A binder for this site on a nuclear transport factor 2 family protein from Allomuricauda faces a mixed surface. Hydrophobic side chains on the strands lie near serines, positive charges and exposed backbone groups, so the problem is to cover the greasy parts while giving the polar ones suitable partners.

The target sequence is: MGKIRISKQIILFIGVIAITSCASSTDQKQLDKEMVLQTLKKFDDAVIERDEATLNALTATNLSYGHSSGKIQEKAEFVDDVVNGSFQFVSITNDNQSVNISENVAIVRHILSADATNAGQPAKVHIGIIMVFQLDENDKMVLLARQAYRLPS

The starting minibinder, 70 residues long, is the first parent sequence: SELTLERIRRLAEEFAGAKSPPEGAQKFVEAIWPVVENQEEMERVLAVLRERFGFPEEHLELIRNAFNAV

Computed backbone of the complex, before any changes:
């Protein structure tokens, strides 16, 4: 009776250890704020530089890129627009930034201020932004969605 | 304030007086920004510019792109 009870408790303890080992294997590549902000900076730099290869690497295949007008672009249109379009960012400042992480997803909110040109004409940007980053199947962080929205007043 | 035909006419005249079509387009969008909030509304304004004020498609495209840029 006692040895059988000890053996059952030892088996359950070994099972708990195995479960703990499986839980440890799920902790590799967890998102943190530094990783998200580093990816965001690479993305903003690639937008400014019109870097097609980096834009493709940092965006999801199923990207949903929304403008404040209600225009929504898929990945191919977005990348082409940044690389070849008339609107070009010159500098970007992200203010009031927040990062909320849930498992493999990060939600970034900030106020984007930028200097830009539109077909060579100077333009200024001041707009609210939400961005959704995720780890893809290869543990690469990519932009899944972006929405710009008008600020009040 | 409302976006009336008279207001659109004045903005069309300012576009014609701009140093370049890109400058005109940017200023046009800045002026209508408070009262034109989405693509559907913007396309109605562009239709008036085409039909009533004879804007060529290249100028309409400059305005459209400036409006949709962000």
């Amino acid at each position: 009776m006692g040895k059988i009870r000890i053996s059952k408790q030892i088996i359950l303890f070994i099972g708990v250890i195995a479960i703990t080992s499986c839980a440890s294997s799920t902790d590799q590549k967890q998102l943190d704020k530094e990783m998200v902000l580093q990816t965001l900076k690479k993305f903003d730099d690639a937008v400014i530089e019109r870097d097609e290869a980096t834009l493709n690497a940092l965006t999801a295949t199923n990207l949903s890129y929304g403008h404040s007008s209600g225009k929504i672009q898929e990945k191919a249109e977005f990348v082409d627009d940044v690389v070849n379009g008339s609107f070009q960012f010159v500098s970007i400042t992200n203010d009031n930034q927040s990062v909320n992480i849930s498992e493999n997803v990060a939600i970034v909110r900030h106020i984007l201020s930028a200097d830009a040109t539109n077909a060579g004409q100077p333009a200024k940007v001041h707009i609210g932004i939400i961005m959704v980053f995720q780890l893809d199947e290869n543990d690469k962080m990519v932009l899944l969605a972006r929405q710009a929205y008008r600020l009040p007043s | 304030s409302e976006l009336t035909l008279e207001r659109i006419r004045r903005l069309a005249e300012e576009f014609a007086g701009a140093k370049s079509p890109p400058e005109g387009a940017q200023k046009f969008v800045e002026a209508i920004w408070p009262v034109v909030e989405n693509q559907e509304e913007m396309e109605r304004v562009l239709a008036v510019l085409r039909e009533r004020f004879g804007f060529p498609e290249e100028h309409l495209e400059l305005i459209r792109n400036a409006f949709n840029a962000v």

All structures and binding effects here come from computation, with nothing measured. Every mutation is in the binder, and each mutant is compared with the parent sequence, the best design up to that point.

## A charge on helix 2

In the model, does E to Q at position 23 tighten or loosen the complex? Neither; predicted binding is about the same, and the parent stays. Both side chains rest against target Q121, a contact that appears not to need the charge.

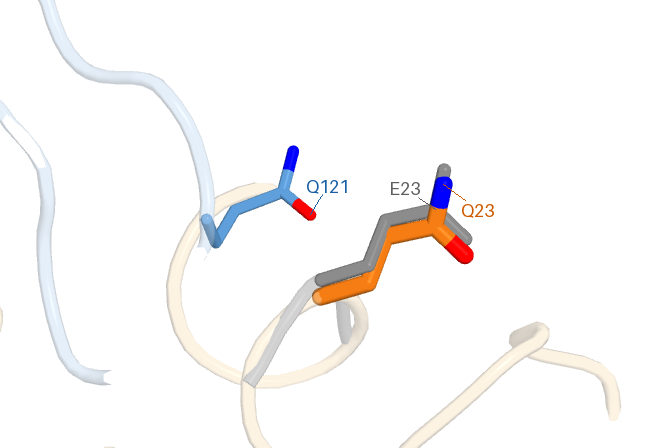
E to Q at position 23 beside target Q121, with the old side chain gray, the new one orange and target residues blue. In every panel, a dashed line is a polar contact in that particular model; the text follows the consensus of the predictions, so the two can differ.

## The proline

What does P to T at position 22 do to predicted affinity? It lowers it. Threonine lies against target A119 just as proline does, so the contacts leave the loss unexplained. Proline's rigid ring may help shape this part of helix 2.

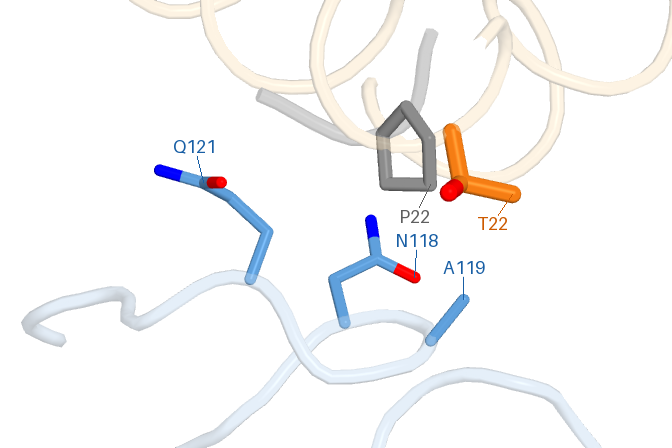
P to T at position 22, with target N118, A119 and Q121.

## Across the interface

Q to N at position 26, V to M at 36 and Q to L at 39: keep or toss? Toss; predicted binding worsens. Binder N26 trades packing on target Q121 and A123 for hydrogen bonds to N118 and the Q121 backbone. M36 retains the backbone bond to target R150, while L39 loses the hydrogen bonds to target S69 and K71. No single mutation can be blamed.

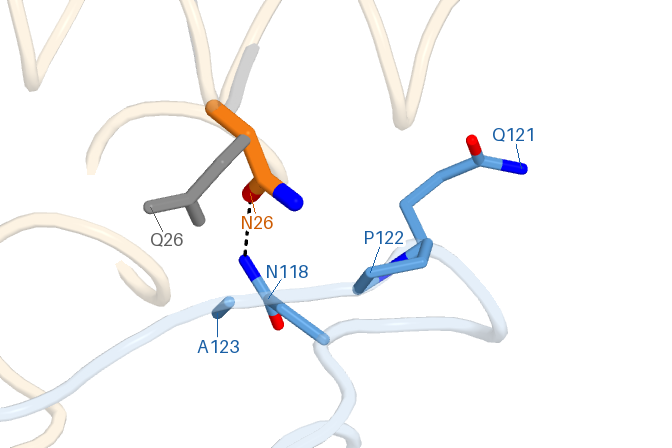
Q to N at position 26, with target N118, Q121, P122 and A123.

## Branching on helix 3

Does Q to I at position 39 tighten or loosen the modelled complex? Neither, so the parent stays. Isoleucine gives up target K71 but preserves the packing and backbone-to-backbone hydrogen bond with target S69, suggesting that S69 is the more important partner.

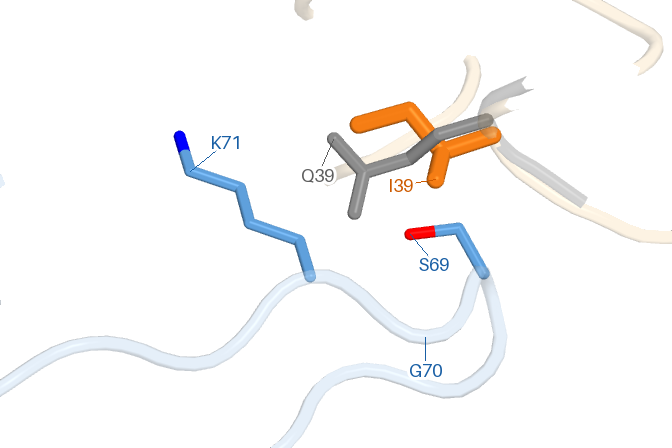
Q to I at position 39, with target S69, G70 and K71.

## An aromatic on helix 4

What does N to F at position 65 do to predicted affinity? It lowers it sharply. The asparagine only grazes target S86 and N118, yet with phenylalanine the model finds no reliable binding arrangement. A bulky ring may not fit this polar edge.

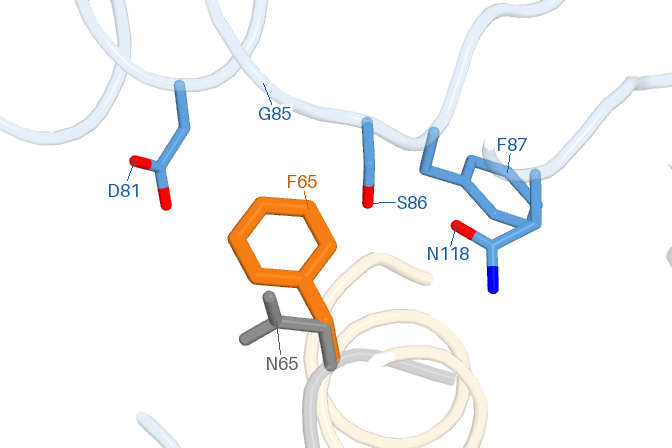
N to F at position 65, with target D81, G85, S86, F87 and N118.

## An acid on helix 4

N to E at position 65: keep or toss? Either would do; predicted binding holds steady, and the parent stays. Glutamate makes no lasting contact with the target, so the asparagine's glancing contacts seem dispensable.

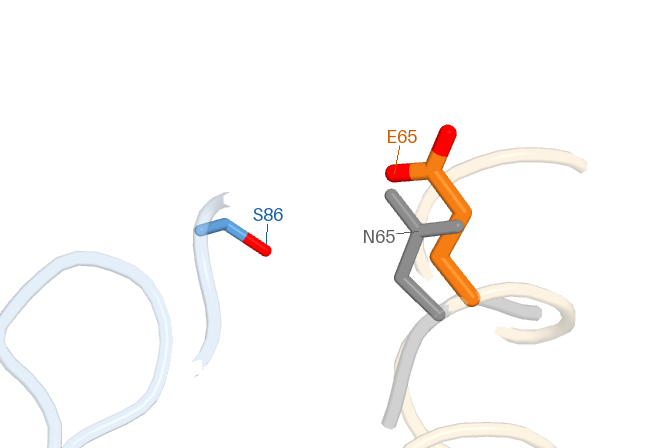
N to E at position 65, near target S86.

## Helix 2 and the following loop

Do P to G at position 22, V to K at 36 and E to N at 37 tighten or loosen the modelled complex? They loosen it. G22 no longer sits on target A119, and both loop residues let go of target R150. The binder shifts, bringing its L62 against target N118 and Q121 while losing the backbone bond between its Q39 and target S69. The three effects cannot be separated.

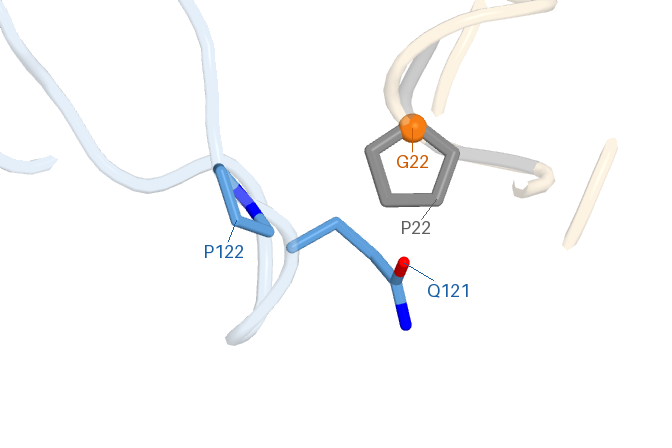
P to G at position 22, with the old binder laid onto the new pose, near target Q121 and P122.

## The proline again

What does P to I at position 22 do to predicted affinity? It lowers it. Isoleucine also reaches target A119, so contacts again offer no explanation. With polar and hydrophobic replacements both falling short, proline's backbone constraint is the likelier asset.

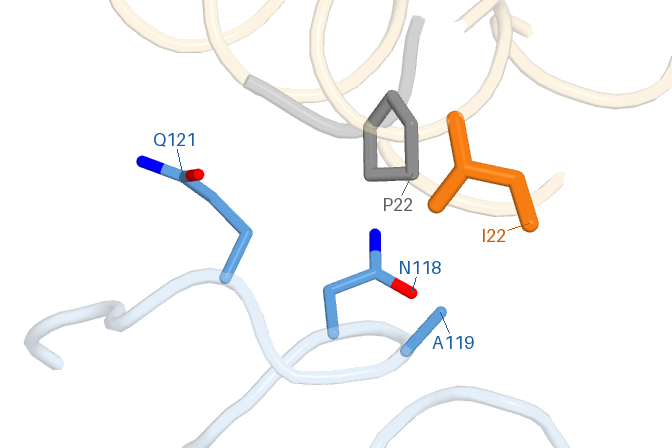
P to I at position 22, with target N118, A119 and Q121.

## Helices 2 and 4

Q to N at position 26 and N to Y at 68: keep or toss? Toss; computed binding weakens. N26 again exchanges packing for hydrogen bonds. Y68 loses the hydrogen bond to target S69 and the packing on target K71, and binder Q39 also loses contacts with both. Tyrosine may crowd this corner, though neither mutation is tested alone.

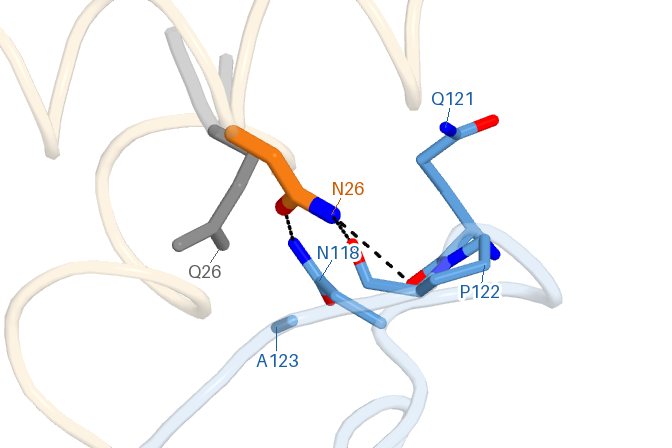
Q to N at position 26, with target N118, Q121, P122 and A123.

## Amide or acid

Does N to D at position 68 tighten or loosen the modelled complex? It tightens it, and this mutant becomes the parent sequence. The contacts are unchanged: a backbone hydrogen bond to target H67, a hydrogen bond to S69 and packing on K71. Aspartate keeps asparagine's shape, and its negative charge probably suits the nearby lysine.

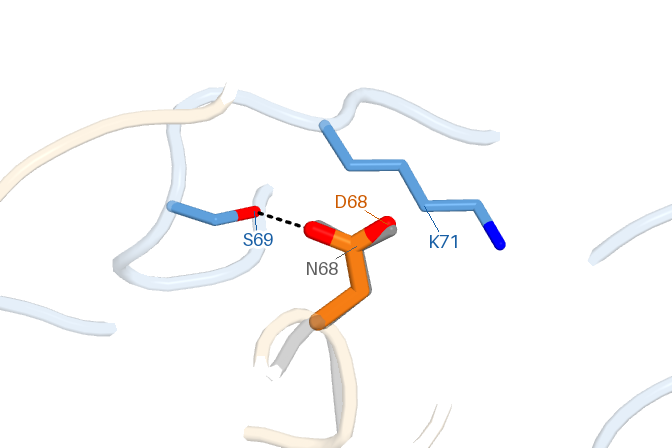
N to D at position 68, with target S69 and K71.

## Three scattered positions

What do E to Q at position 23, E to R at 37 and L to A at 62 do to predicted affinity? They raise it, and all three enter the parent sequence. Q23 now hydrogen-bonds to the backbone of target A119, and binder P22, Q26 and K27 gain packing on target S86, N118 and Q121, respectively. R37 lies against target R150 despite their like charges, while position 62 still makes no stable contact. Closer seating of helix 2 may explain the gain, but Q23 alone was neutral earlier, and credit stays with the group.

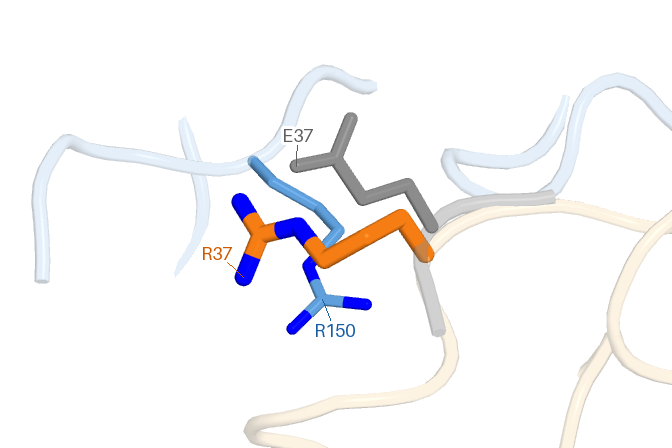
E to R at position 37, beside target R150.

## A larger side chain on helix 4

A to I at position 66: keep or toss? Toss; predicted binding worsens. Isoleucine presses on target N118, which alanine only brushes. Meanwhile binder Q26 loses a hydrogen bond to N118, Q23 loses its bond to target A119, and P22 leaves target S86. The added bulk seems to displace helix 2.

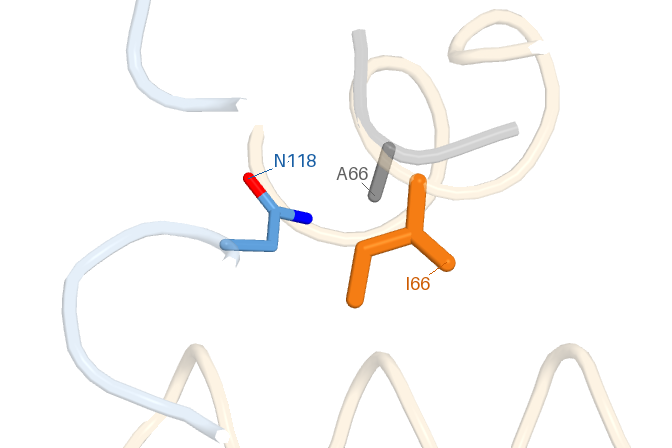
A to I at position 66, beside target N118.

## At the rim

Do E to D at position 30 and N to K at 65 tighten or loosen the modelled complex? They tighten it, and both join the parent sequence. Position 30 goes from grazing target P122 and A123 to grazing only P122, and K65, like the asparagine in this parent, has no persistent target contact. These contacts do not explain the gain.

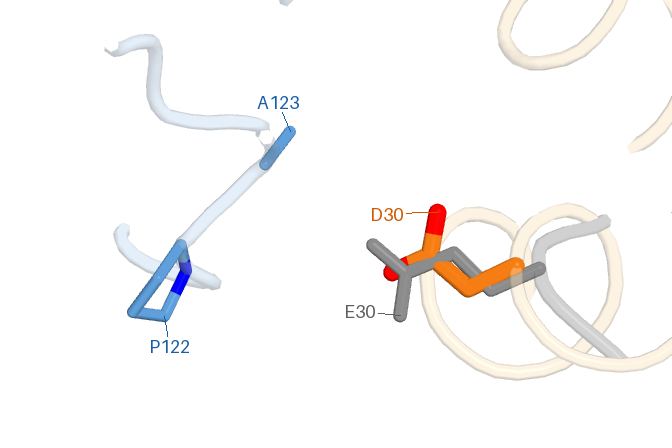
E to D at position 30, near target P122 and A123.

## Near the C terminus

What does A to V at position 69 do to predicted affinity? It lowers it greatly. Valine still touches target F87, but the backbone hydrogen bond to target H67 disappears, along with some helix 2 packing. A branched side chain probably keeps the end of helix 4 from settling close enough.

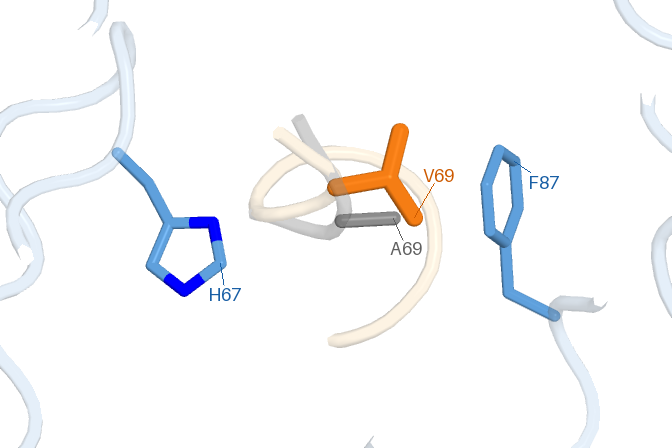
A to V at position 69, with target H67 and F87.

## Two ring substitutions

W to Y at position 33 and V to H at 70: keep or toss? Toss; predicted binding is far weaker. Y33 still lies on target R150 but loses the backbone hydrogen bond to it. H70 abandons valine's hydrophobic seat on target F87, V125 and I127, and the binder shifts. New polar contacts, including a salt bridge from binder K65 to target D81, do not compensate. Losing that seat is a plausible cause, though the tryptophan may matter too.

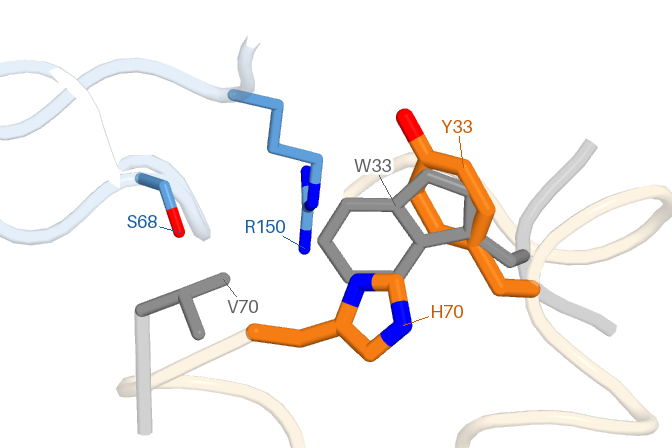
V to H at position 70 and W to Y at 33, with the old binder laid onto the new pose, near target S68 and R150.

## Around the target's serine loop

Do N to D at position 38, Q to S at 39 and D to E at 68 tighten or loosen the modelled complex? They loosen it. Position 38 only skims target S69 either way. S39 hydrogen-bonds to S69 but loses glutamine's packing across target S69, G70 and K71. The longer E68 forms a salt bridge with K71 while giving up the bond to S69. In this combination, a new charge pair does not offset the losses.

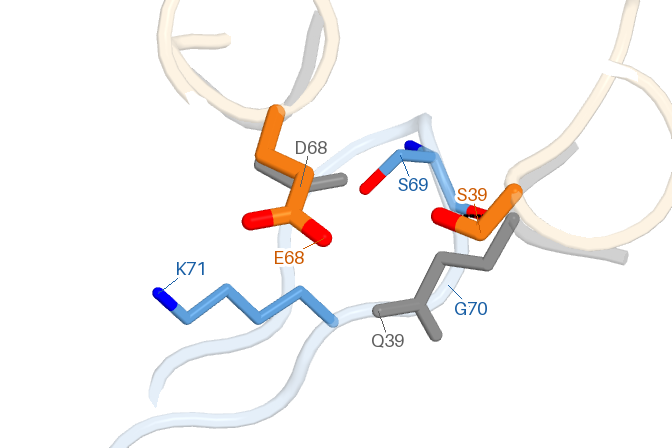
D to E at position 68 and Q to S at 39, with target S69, G70 and K71.

## An aromatic on helix 2

What does Q to Y at position 23 do to predicted affinity? It lowers it steeply. Glutamine bonds to the backbone of target A119 and packs against A119 and Q121, whereas tyrosine hardly reaches Q121. Binder P22 also leaves target S86. The rigid ring apparently cannot follow this surface as a slim, flexible side chain can.

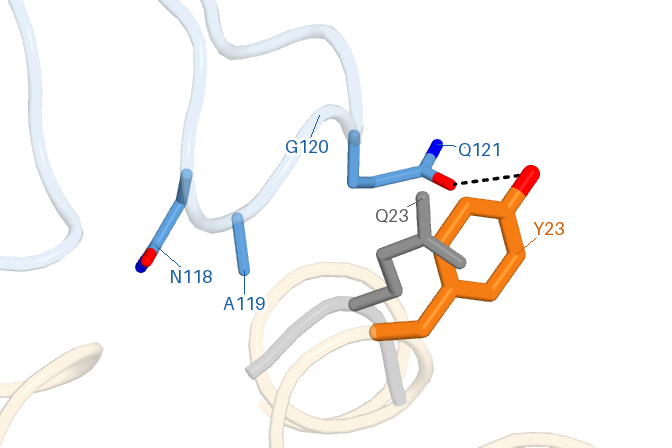
Q to Y at position 23, with target N118, A119, G120 and Q121.

## A base on helix 3

Q to K at position 39: keep or toss? Toss; computed binding weakens. Only the backbone bond to target S69 survives, and repulsion from target K71 may turn the lysine away. Isoleucine, tolerated in an earlier parent, also lost K71 but kept its packing on S69.

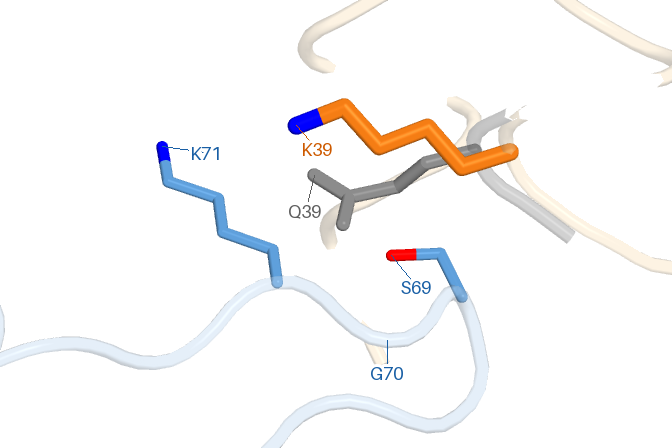
Q to K at position 39, with target S69, G70 and K71.

## What the target wants

The best design carries Q23, D30, R37, A62, K65 and D68. It has a confidently modelled interface and is predicted to bind far better than the starting sequence: SELTLERIRRLAEEFAGAKSPPQGAQKFVDAIWPVVRNQEEMERVLAVLRERFGFPEEHLEAIRKAFDAV

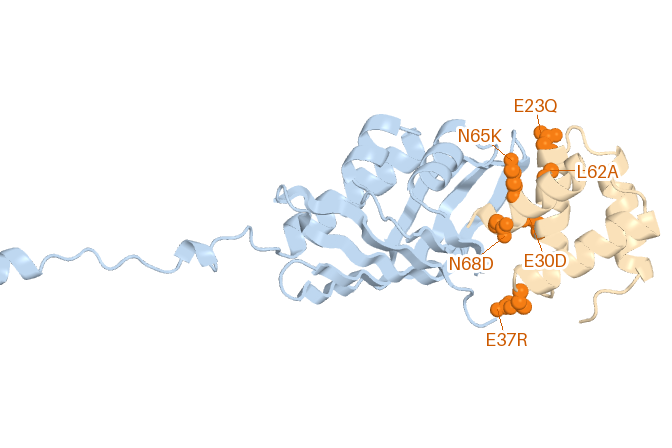
The whole final complex, with the target pale blue, the binder pale orange and side chains that differ from the start as orange spheres.

The predictions favor a compact binder C terminus. Aspartate at 68 bonds to target S69 beside K71, alanine at 69 allows a backbone bond to target H67, and valine at 70 sits on target F87, V125 and I127. Nearby, binder position 39 does best with an uncharged side chain that packs on target S69, such as glutamine.

Along helix 2, they favor proline at 22 and glutamines at 23 and 26, lying against the target stretch from N118 to A123. Binder W33, V36 and R37 engage target R150, though none is tested alone. Position 65 accepts flexible polar residues of either charge.

The models argue against replacing binder P22, putting lysine at 39, placing aromatic rings at 23 or 65, and enlarging the alanines at 66 and 69. Here a new contact tends to be worth little when it costs the existing hydrogen bonds and close packing.